# Side-chain swaps in a nanobody directed at a DUF2249 protein

The binder covered a largely helical surface of a DUF2249 domain-containing protein from Oxalobacteraceae, where hydrophobic side chains lay among acidic and basic ones and short stretches of loop lined the edges. All structures and outcomes described here were computational predictions, and none was tested experimentally.

Target sequence (possibly one domain of the protein): MRTSTPADDPLQWPATLLDVGGLEAPEPMVRILEALDTLPERGSLRVLIDREPHPLYRVLERYEFRHRTCPTGDGRYELLIWQVPLSSAA

Starting nanobody (VHH) sequence: QVQLVESGGGLVQAGGSLRLSCAASRSDFHFAVMGWYRQAPGKQRELVADILYGIRKRYADSVKGRFTIARDNAKNTAYLQMNSLKPEDTAVYYCNADIVGYGLLDLWGQGTQVTVSS

The two are predicted to dock like this:
């Protein structure tokens, strides 16, 4: 039986909010990496950041995270990061 | 400029253990990922293990349960404990790391030989 639930859509998973605006380099990246280190399989990380973090994307790809980056309209960026569960990727 | 220095390789009998170390030449950098790849003669380089910051780890299926990766972020050093070694583990082991803050710089060590005799 299939249902349309938050568990089936990564964009609807519970999100931990991390606001790294206004921080000096490398602190935004360090805090994002710390959060990813403990991100649960069905959790997501929502990041508010002043500049698009292009260097992060290679790390995300290496550890098989997915992401979506959107401008926020006030000159900053919102980054959503999640990881596909290993059981569903099998 | 930052360099990775590997140590701990050598010759060991099958069933034995080795501990590899990989230390950055400077402690004032943060690394996103540290880990090891290996390459045996005639084969492609393959991921052995890596660690994201301290908790999230990956292992090749062939080494799961036998190898353990850890890192000491204060020393910018990663460790690979290799137990129950098999002749198939014979390879050159290369340390790899990504630098936080530079983002595009992918660092590799010069490699250390591990030889497991039967």
């Amino acid at each position: 039986m299939r249902t349309s639930t938050p568990a089936d859509d990564p964009l609807q998973w519970p999100a931990t909010l991390l606001d790294v605006g206004g921080l000096e380099a490398p602190e935004p990246m360090v805090r994002i990496l710390e959060a990813l280190d403990t991100l649960p399989e069905r959790g997501s990380l929502r990041v508010l950041i002043d500049r698009e973090p292009h260097p992060l994307y290679r790390v995300l790809e290496r550890y098989e995270f997915r992401h979506r980056t959107c401008p926020t309209g006030d000159g900053r960026y919102e980054l959503l990061i999640w990881q596909v569960p290993l059981s569903s990727a099998a | 400029q930052v360099q990775l220095v590997e140590s701990g390789g050598g010759l060991v009998q099958a069933g034995g253990s080795l501990r590899l170390s990989c230390a950055a030449s400077r402690s004032d950098f943060h690394f996103a990922v540290m880990g090891w790849y290996r390459q045996a003669p005639g084969k492609q380089r393959e991921l052995v293990a890596d660690i994201l910051y301290g908790i999230r780890k990956r292992y090749a299926d062939s080494v799961k349960g036998r190898f353990t990766i850890a890192r000491d972020n204060a020393k910018n050093t990663a460790y690979l404990q290799m137990n129950s070694l098999k002749p198939e583990d014979t390879a050159v082991y290369y340390c790899n790391a990504d630098i936080v803050g530079y983002g595009l710089l992918d660092l590799w060590g010069q490699g250390t030989q591990v030889t497991v005799s039967s």

Residues were numbered sequentially along each chain, not by an antibody numbering scheme. In the starting model, the binder's CDR1 met target Val30 and Leu33, CDR2 lay against the region around target Asp37 and Tyr63, and CDR3 reached target Pro26, Met29, Arg58 and Arg62. Each variant was made from, and compared with, the parent sequence, meaning the best design up to that point. All swaps were in the binder.

## 1. Ile51Trp

In summary, Ile51Trp was a predicted setback. Binder Ile51, in CDR2, had hydrogen-bonded to target Tyr63 through its backbone, and the variant could not be placed reliably on the target. Since the original contact did not involve the side chain, the bulky indole may have acted indirectly by distorting the loop. The swap was dropped.

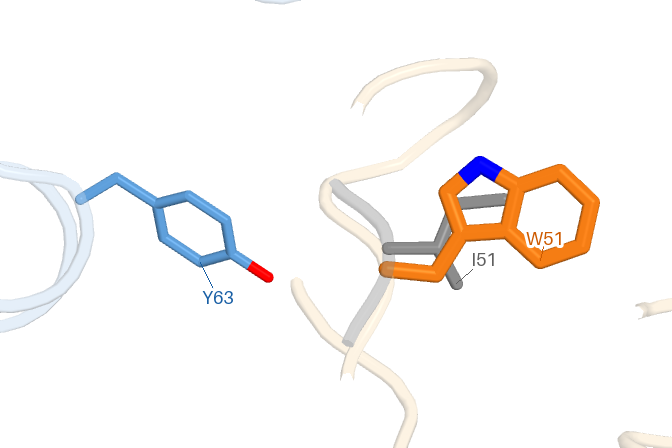
Ile51Trp near target Tyr63, with the old side chain in gray, the new one in orange and the target in blue. These views use one predicted model apiece and draw its polar contacts as dashes; the text goes by what most predictions agree on, which may be fewer bonds.

## 2. Ala32Thr + Leu52Glu

Ala32Thr + Leu52Glu yielded a binder predicted to grip the target far less firmly than the parent sequence. Ala32 in CDR1 had rested against target Leu33, while Leu52 in CDR2 had leaned on target Tyr63 and bonded to it through the backbone. No dependable arrangement of the complex emerged. A carboxylate in a partly hydrophobic site near target Asp37 was a plausible liability, but the swaps were not tested separately. Neither was kept.

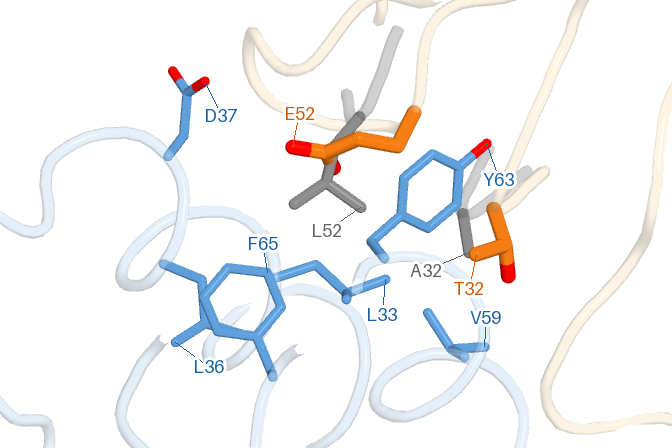
Ala32Thr + Leu52Glu with target Leu33, Leu36, Asp37, Val59, Tyr63 and Phe65.

## 3. Val100Arg + Asp106Tyr

Modeling suggested that, with Val100Arg + Asp106Tyr, the binder lost much of its affinity for the target. In CDR3, Val100 had sat against target Pro26 and Met29, and Asp106 had only grazed target Arg58. The variant's position on the target was uncertain. Putting a charge on a nonpolar patch and removing an acid near an arginine could each have been costly, and the pair was discarded.

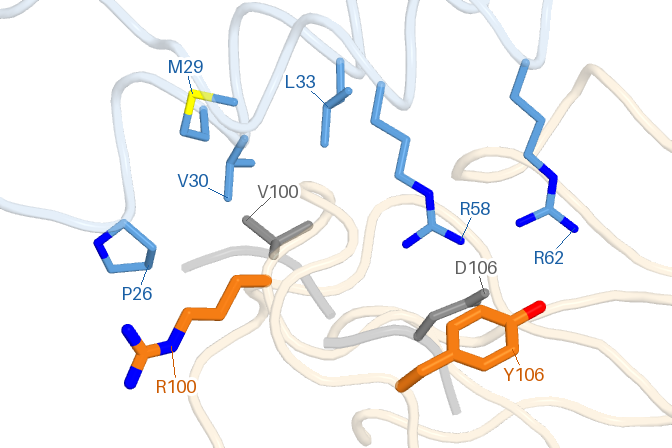
Val100Arg + Asp106Tyr with target Pro26, Met29, Val30, Leu33, Arg58 and Arg62.

## 4. Arg56Ser

With Arg56Ser, the nanobody was predicted to bind more loosely. Binder Arg56, in CDR2, had hydrogen-bonded to target Gln83 and to the backbone of target Leu36 and Leu39, while lying along Asp37, Tyr63 and Phe65. Serine preserved only the bond from its own backbone to Asp37 and the contact with Tyr63. It was presumably too short to reach the other partners, and arginine was retained.

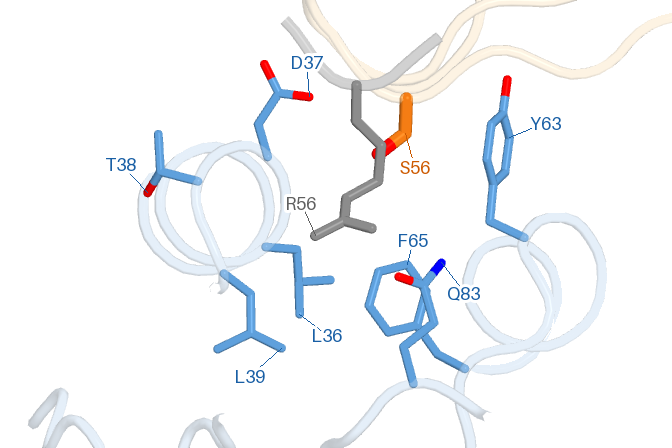
Arg56Ser with target Leu36, Asp37, Thr38, Leu39, Tyr63, Phe65 and Gln83.

## 5. Leu52Ile + Asp106Tyr

The computed result of Leu52Ile + Asp106Tyr was a setback. No trustworthy model showed what became of the contacts of binder Leu52 with target Tyr63, or of binder Asp106 with target Arg58. Isoleucine is as hydrophobic as leucine but branches closer to the backbone, which may have spoiled the fit. However, Asp106Tyr had also been present in variant 3 and could equally have been responsible. Both swaps were set aside.

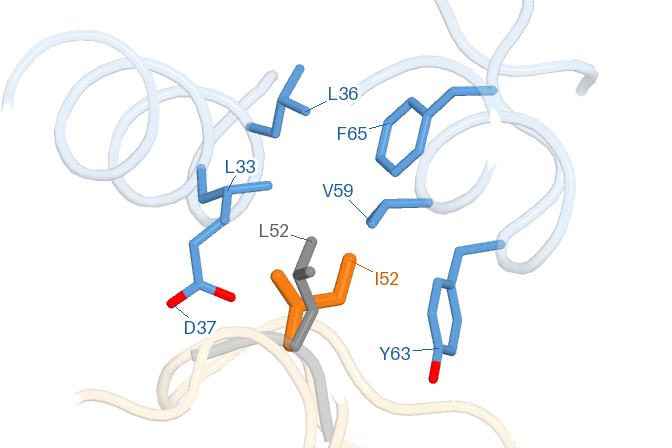
Leu52Ile with target Leu33, Leu36, Asp37, Val59, Tyr63 and Phe65.

## 6. Arg58Gln

Arg58Gln gave a binder expected to hold the target about as firmly as the parent sequence. The binder's Arg58, in CDR2, had lain against target Tyr63, close to the like charge of target Arg62. Glutamine maintained the Tyr63 contact and hydrogen-bonded to the Arg62 backbone, and binder His30 gained a contact with target Pro26. Removing the apparent repulsion brought no net benefit, suggesting that reach mattered more than charge here. The parent sequence was unchanged.

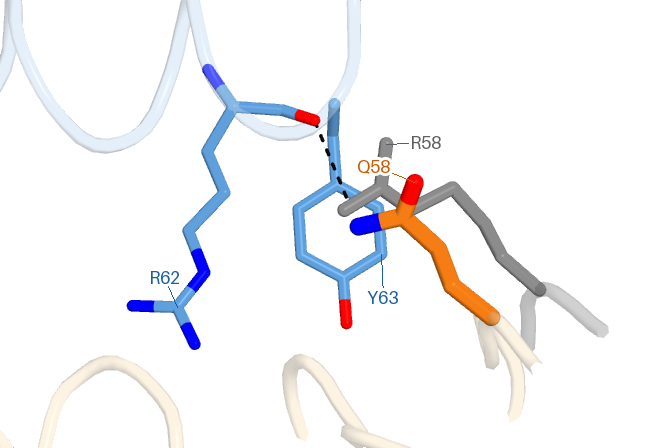
Binder Arg58Gln with target Arg62 and Tyr63.

## 7. Tyr53Ser

Modeling indicated that the binder gained affinity upon Tyr53Ser. The CDR2 tyrosine had spread across target Leu33, Glu34 and Asp37. Serine stayed against Asp37 and formed a hydrogen bond to it through the backbone, while neighboring binder Leu52 also came into contact with Asp37. The smaller side chain probably let the loop settle closer to the helix. This variant became the parent sequence.

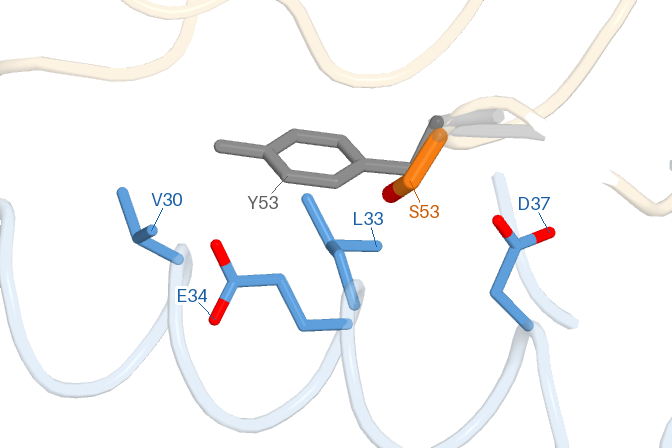
Tyr53Ser with target Val30, Leu33, Glu34 and Asp37.

## 8. Arg58Gly

For Arg58Gly, the prediction was looser binding. In the new parent sequence, binder Arg58 contacted target Arg62 and Tyr63 and hydrogen-bonded to the Arg62 backbone. Glycine made no persistent contact with the target. Together with the tolerance of glutamine, this implied that the position benefited from a long polar side chain, charged or not. The swap was not adopted.

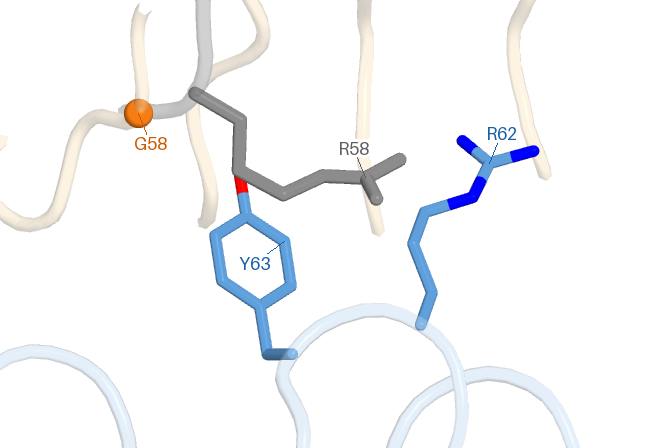
Binder Arg58Gly with target Arg62 and Tyr63.

## 9. Asp98Glu

Asp98Glu amounted to a predicted improvement. Binder Asp98, in CDR3, had formed salt bridges with target Arg58 and Arg62. Glutamate paired with Arg62 alone, and binder Ala32 lost contact with target Leu33. These changes did not explain the gain, although the extra methylene may have let the carboxylate meet the basic patch with less strain. Glu98 was carried forward alongside Ser53.

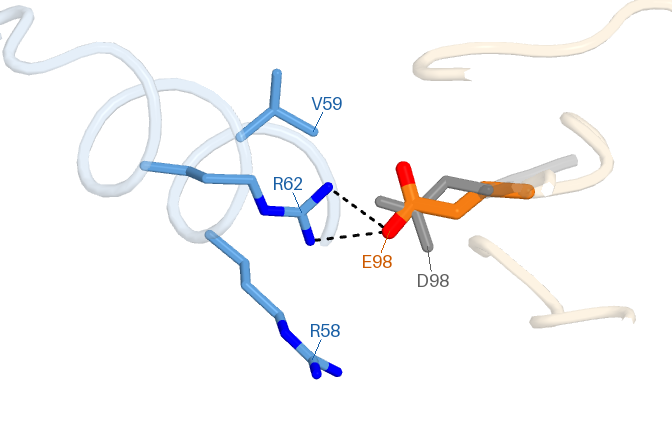
Asp98Glu with target Arg58, Val59 and Arg62.

## 10. Val100Ile + Tyr102Glu

Val100Ile + Tyr102Glu produced a binder predicted to grip the target more firmly than the parent sequence. In CDR3, Ile100 met target Pro26 and Met29, as valine had. Tyr102 had brushed target Arg51 and Pro55, and Glu102 brushed only Pro55. Isoleucine may have filled the nonpolar patch better, and glutamate may have suited the nearby positive charge, but no new contact supported either idea and neither swap could be credited alone. Both entered the parent sequence.

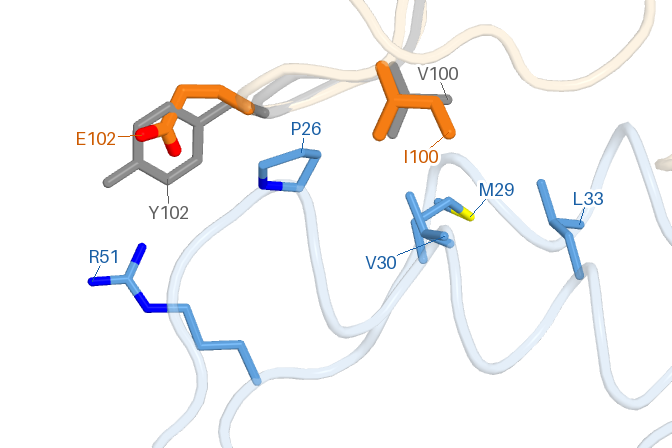
Val100Ile + Tyr102Glu with target Pro26, Met29, Val30, Leu33 and Arg51.

## 11. His30Met + Arg58Thr

Upon His30Met + Arg58Thr, the binder's modeled affinity fell sharply. Binder His30, in CDR1, had rested on target Pro26 and Val30, and binder Arg58 had engaged target Arg62 and Tyr63. The variant had no reliable binding geometry. It lacked a flat ring at one site and a long polar side chain at the other, and either loss could have contributed. Neither swap was retained.

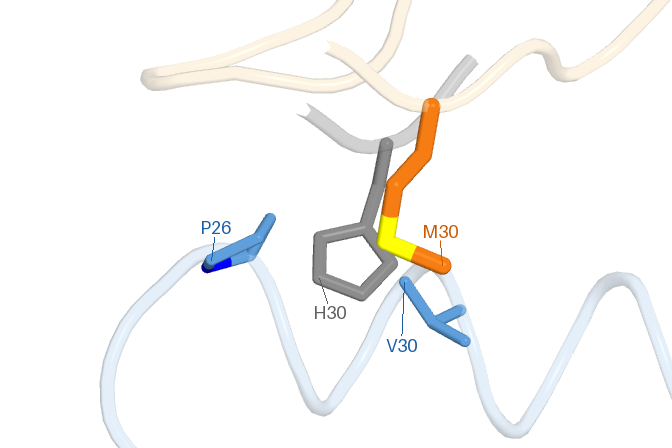
His30Met with target Pro26 and Val30.

## 12. Arg56Ile

The Arg56Ile variant was predicted to bind less tightly. Isoleucine touched target Leu36, Tyr63 and Phe65 but made none of arginine's hydrogen bonds. Binder Asp50 and Ile51 also lost their backbone bonds to target Tyr63, and binder Leu52 traded target Leu36 for Val59. A new contact between binder Ile100 and target Val30 did not compensate. As with serine, the result pointed to a need for arginine's combination of length and hydrogen-bond donors, and Arg56 stayed.

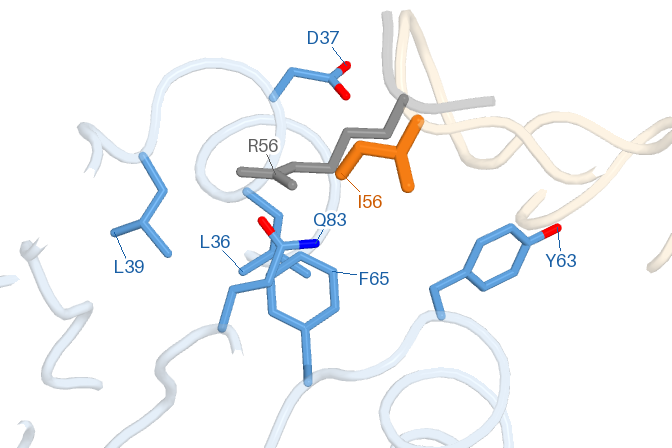
Arg56Ile with target Leu36, Asp37, Leu39, Tyr63, Phe65 and Gln83.

## 13. Gly54Leu

On balance, Gly54Leu was a computed setback. Leucine preserved the backbone hydrogen bond from this CDR2 position to target Asp37, but adjacent binder Ser53 lost its bonds to Asp37 and to the backbone of target Leu33. Glycine can adopt backbone angles that are unfavorable for other residues, and the turn may have depended on that freedom. Gly54 was kept.

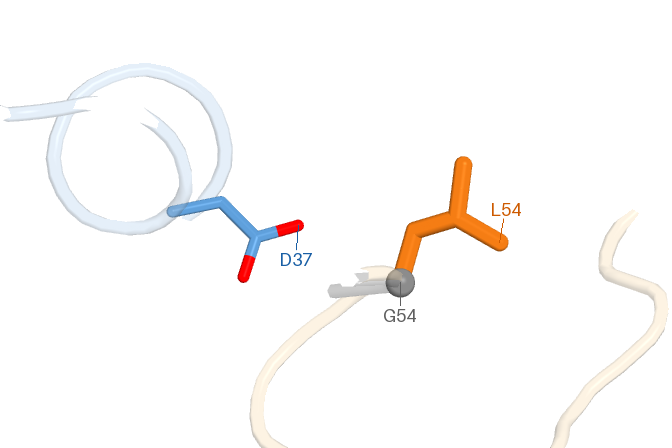
Gly54Leu with target Asp37.

## 14. Gly103Thr

Gly103Thr yielded a binder whose predicted grip was about as firm as that of the parent sequence. Both glycine and threonine at this CDR3 position made only glancing contact with target Pro55. The site appeared peripheral enough to accept a small side chain without profiting from it, and the swap was not carried forward.

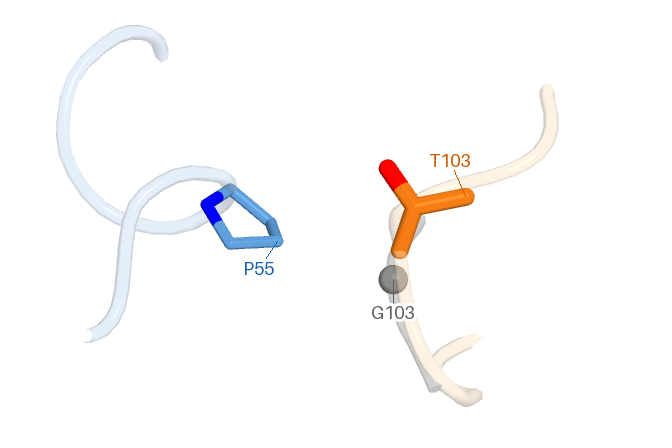
Gly103Thr with target Pro55.

## 15. Gly54Leu + Ile55Lys

The calculations suggested that the binder lost affinity with Gly54Leu + Ile55Lys. Both CDR2 positions still bonded to target Asp37 through their backbones, but lysine lacked isoleucine's packing against that residue and formed no salt bridge with it. Binder Ser53 and Arg56 lost their backbone bonds to Asp37, and binder Leu52 left target Leu36. Gly54Leu had been unfavorable alone, so the lysine evidently failed to rescue it, though its own effect was unresolved. The pair was dropped.

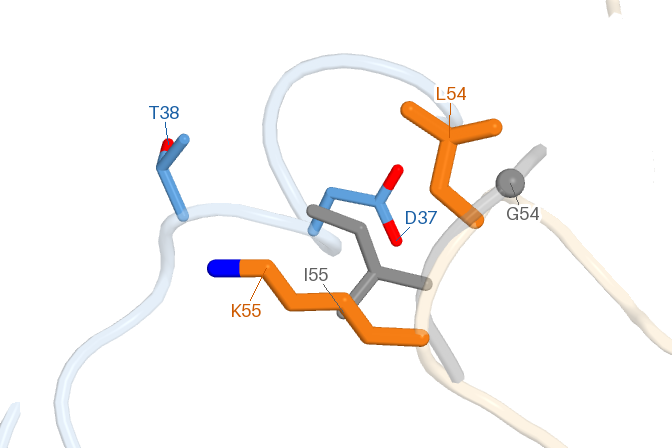
Gly54Leu + Ile55Lys with target Asp37 and Thr38.

## 16. His30Leu

With His30Leu, binding was predicted to be far looser. Leucine kept the CDR1 contact with target Val30 but not that with Pro26. Binder Ile100 also lost target Pro26 and picked up Leu33, while the hydrogen bonds of binder Ser53 to target Leu33 and of binder Leu104 to target Arg58 disappeared. Changes across all the CDRs suggested that the histidine ring helped to orient the whole nanobody, in keeping with variant 11. His30 remained.

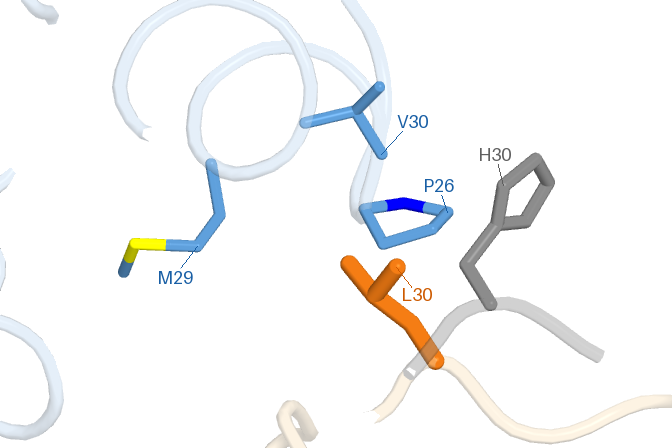
His30Leu with target Pro26, Met29 and Val30.

## 17. Leu52Asn + Leu104Val

The overall prediction for Leu52Asn + Leu104Val was a large setback. Binder Leu52 had nestled among target Leu36, Asp37 and Tyr63. Binder Leu104, in CDR3, had lain against target Pro55 and Arg58, with a backbone hydrogen bond to the latter. The variant could not be positioned with confidence. Making one leucine polar and shortening the other probably reduced hydrophobic packing, but their shares could not be separated. Both leucines were retained.

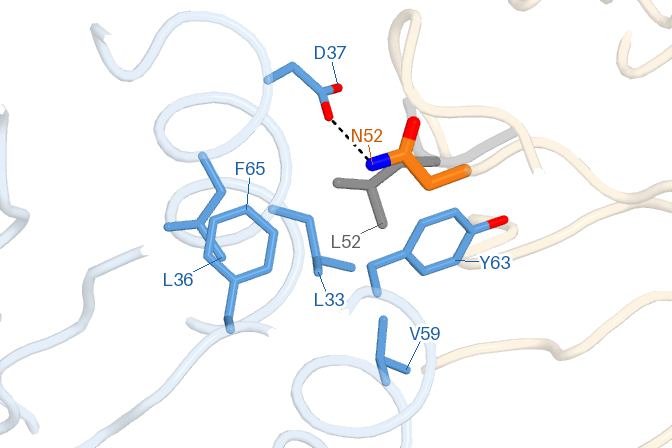
Leu52Asn with target Leu33, Leu36, Asp37, Val59, Tyr63 and Phe65.

## 18. Ser53Gly

Ser53Gly gave a binder expected to hold the target less firmly than the parent sequence. Serine had hydrogen-bonded to target Asp37 and the Leu33 backbone, whereas glycine only skimmed Asp37. Binder His30 lost target Pro26, and binder Asp50 lost its packing and backbone bond with target Tyr63, although binder Ile100 gained target Leu56 and Val59. Smallness alone thus seemed insufficient at position 53, where serine also offered a hydroxyl and a less flexible backbone. Ser53 was kept.

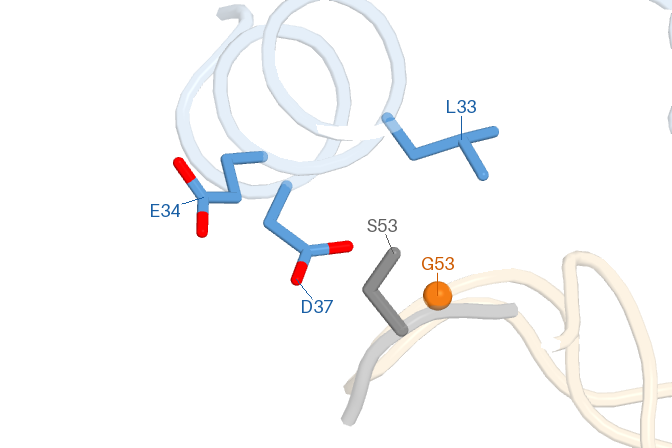
Ser53Gly with target Leu33, Glu34 and Asp37.

## 19. Glu102Ile + Leu104Ile

Modeling pointed to a loss of affinity upon Glu102Ile + Leu104Ile. Binder position 102 gave up its marginal contact with target Pro55. Binder Ile104 still lay against target Pro55 and Arg58 but lacked leucine's backbone hydrogen bond to Arg58, and a new salt bridge from binder Asp106 to that arginine did not make up the difference. Branching near the backbone at 104, or loss of the acid at 102, may have been responsible. Neither swap was adopted.

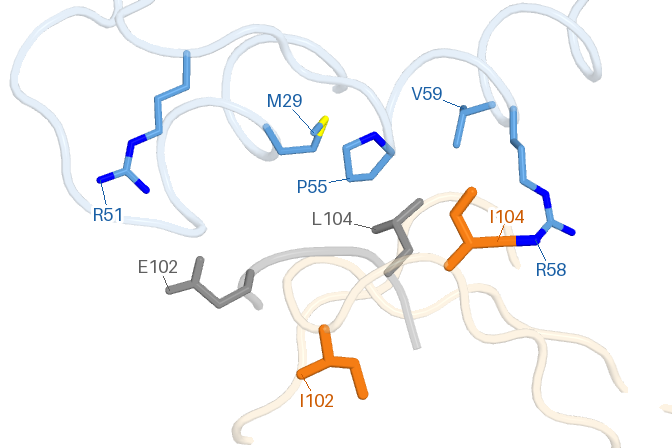
Glu102Ile + Leu104Ile with target Met29, Arg51, Pro55, Arg58 and Val59.

## The final design and the target's preferences

The best design overall was variant 10, which carried Tyr53Ser + Asp98Glu + Val100Ile + Tyr102Glu. It was predicted to bind far better than the starting nanobody, although confidence in its modeled interface was only moderate.

Final sequence: QVQLVESGGGLVQAGGSLRLSCAASRSDFHFAVMGWYRQAPGKQRELVADILSGIRKRYADSVKGRFTIARDNAKNTAYLQMNSLKPEDTAVYYCNAEIIGEGLLDLWGQGTQVTVSS

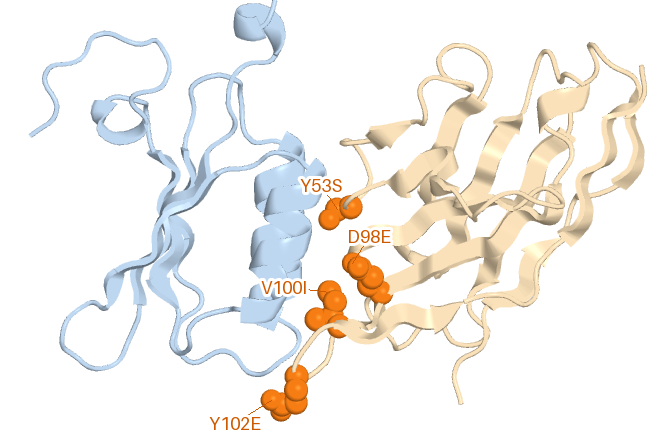
The final complex, with the target in pale blue, the binder in pale orange and the side chains that differ from the start as orange spheres.

The predictions favored a CDR2 seated closely against target Asp37 and Tyr63, held largely by backbone hydrogen bonds from binder residues 50 to 56. Within that stretch they favored isoleucine over tryptophan at 51, a small hydroxyl-bearing serine at 53, glycine at 54 and a long, hydrogen-bonding arginine at 56. Leucine at 52 appeared well suited, though it was only ever replaced alongside another swap. Binder position 58 was served about equally by arginine and glutamine.

Elsewhere, the models favored histidine at binder position 30 and an aliphatic residue at 100, covering the nonpolar patch of target Pro26, Met29 and Val30. The target's Arg58 and Arg62 were best met by glutamate at binder position 98, which paired with both in the final model, while binder Leu104 lay against target Pro55 and Arg58. Glu102 was favored only in company with Ile100, and position 103 tolerated threonine.

The predictions argued against bulk at binder positions 51, 53 and 54, glycine at 53 or 58, a shorter side chain at 56 and leucine at 30. More tentatively, because the evidence came from paired swaps, they also disfavored polar or charged residues at 52 and 100, side chains branched near the backbone at 104, and tyrosine at 106.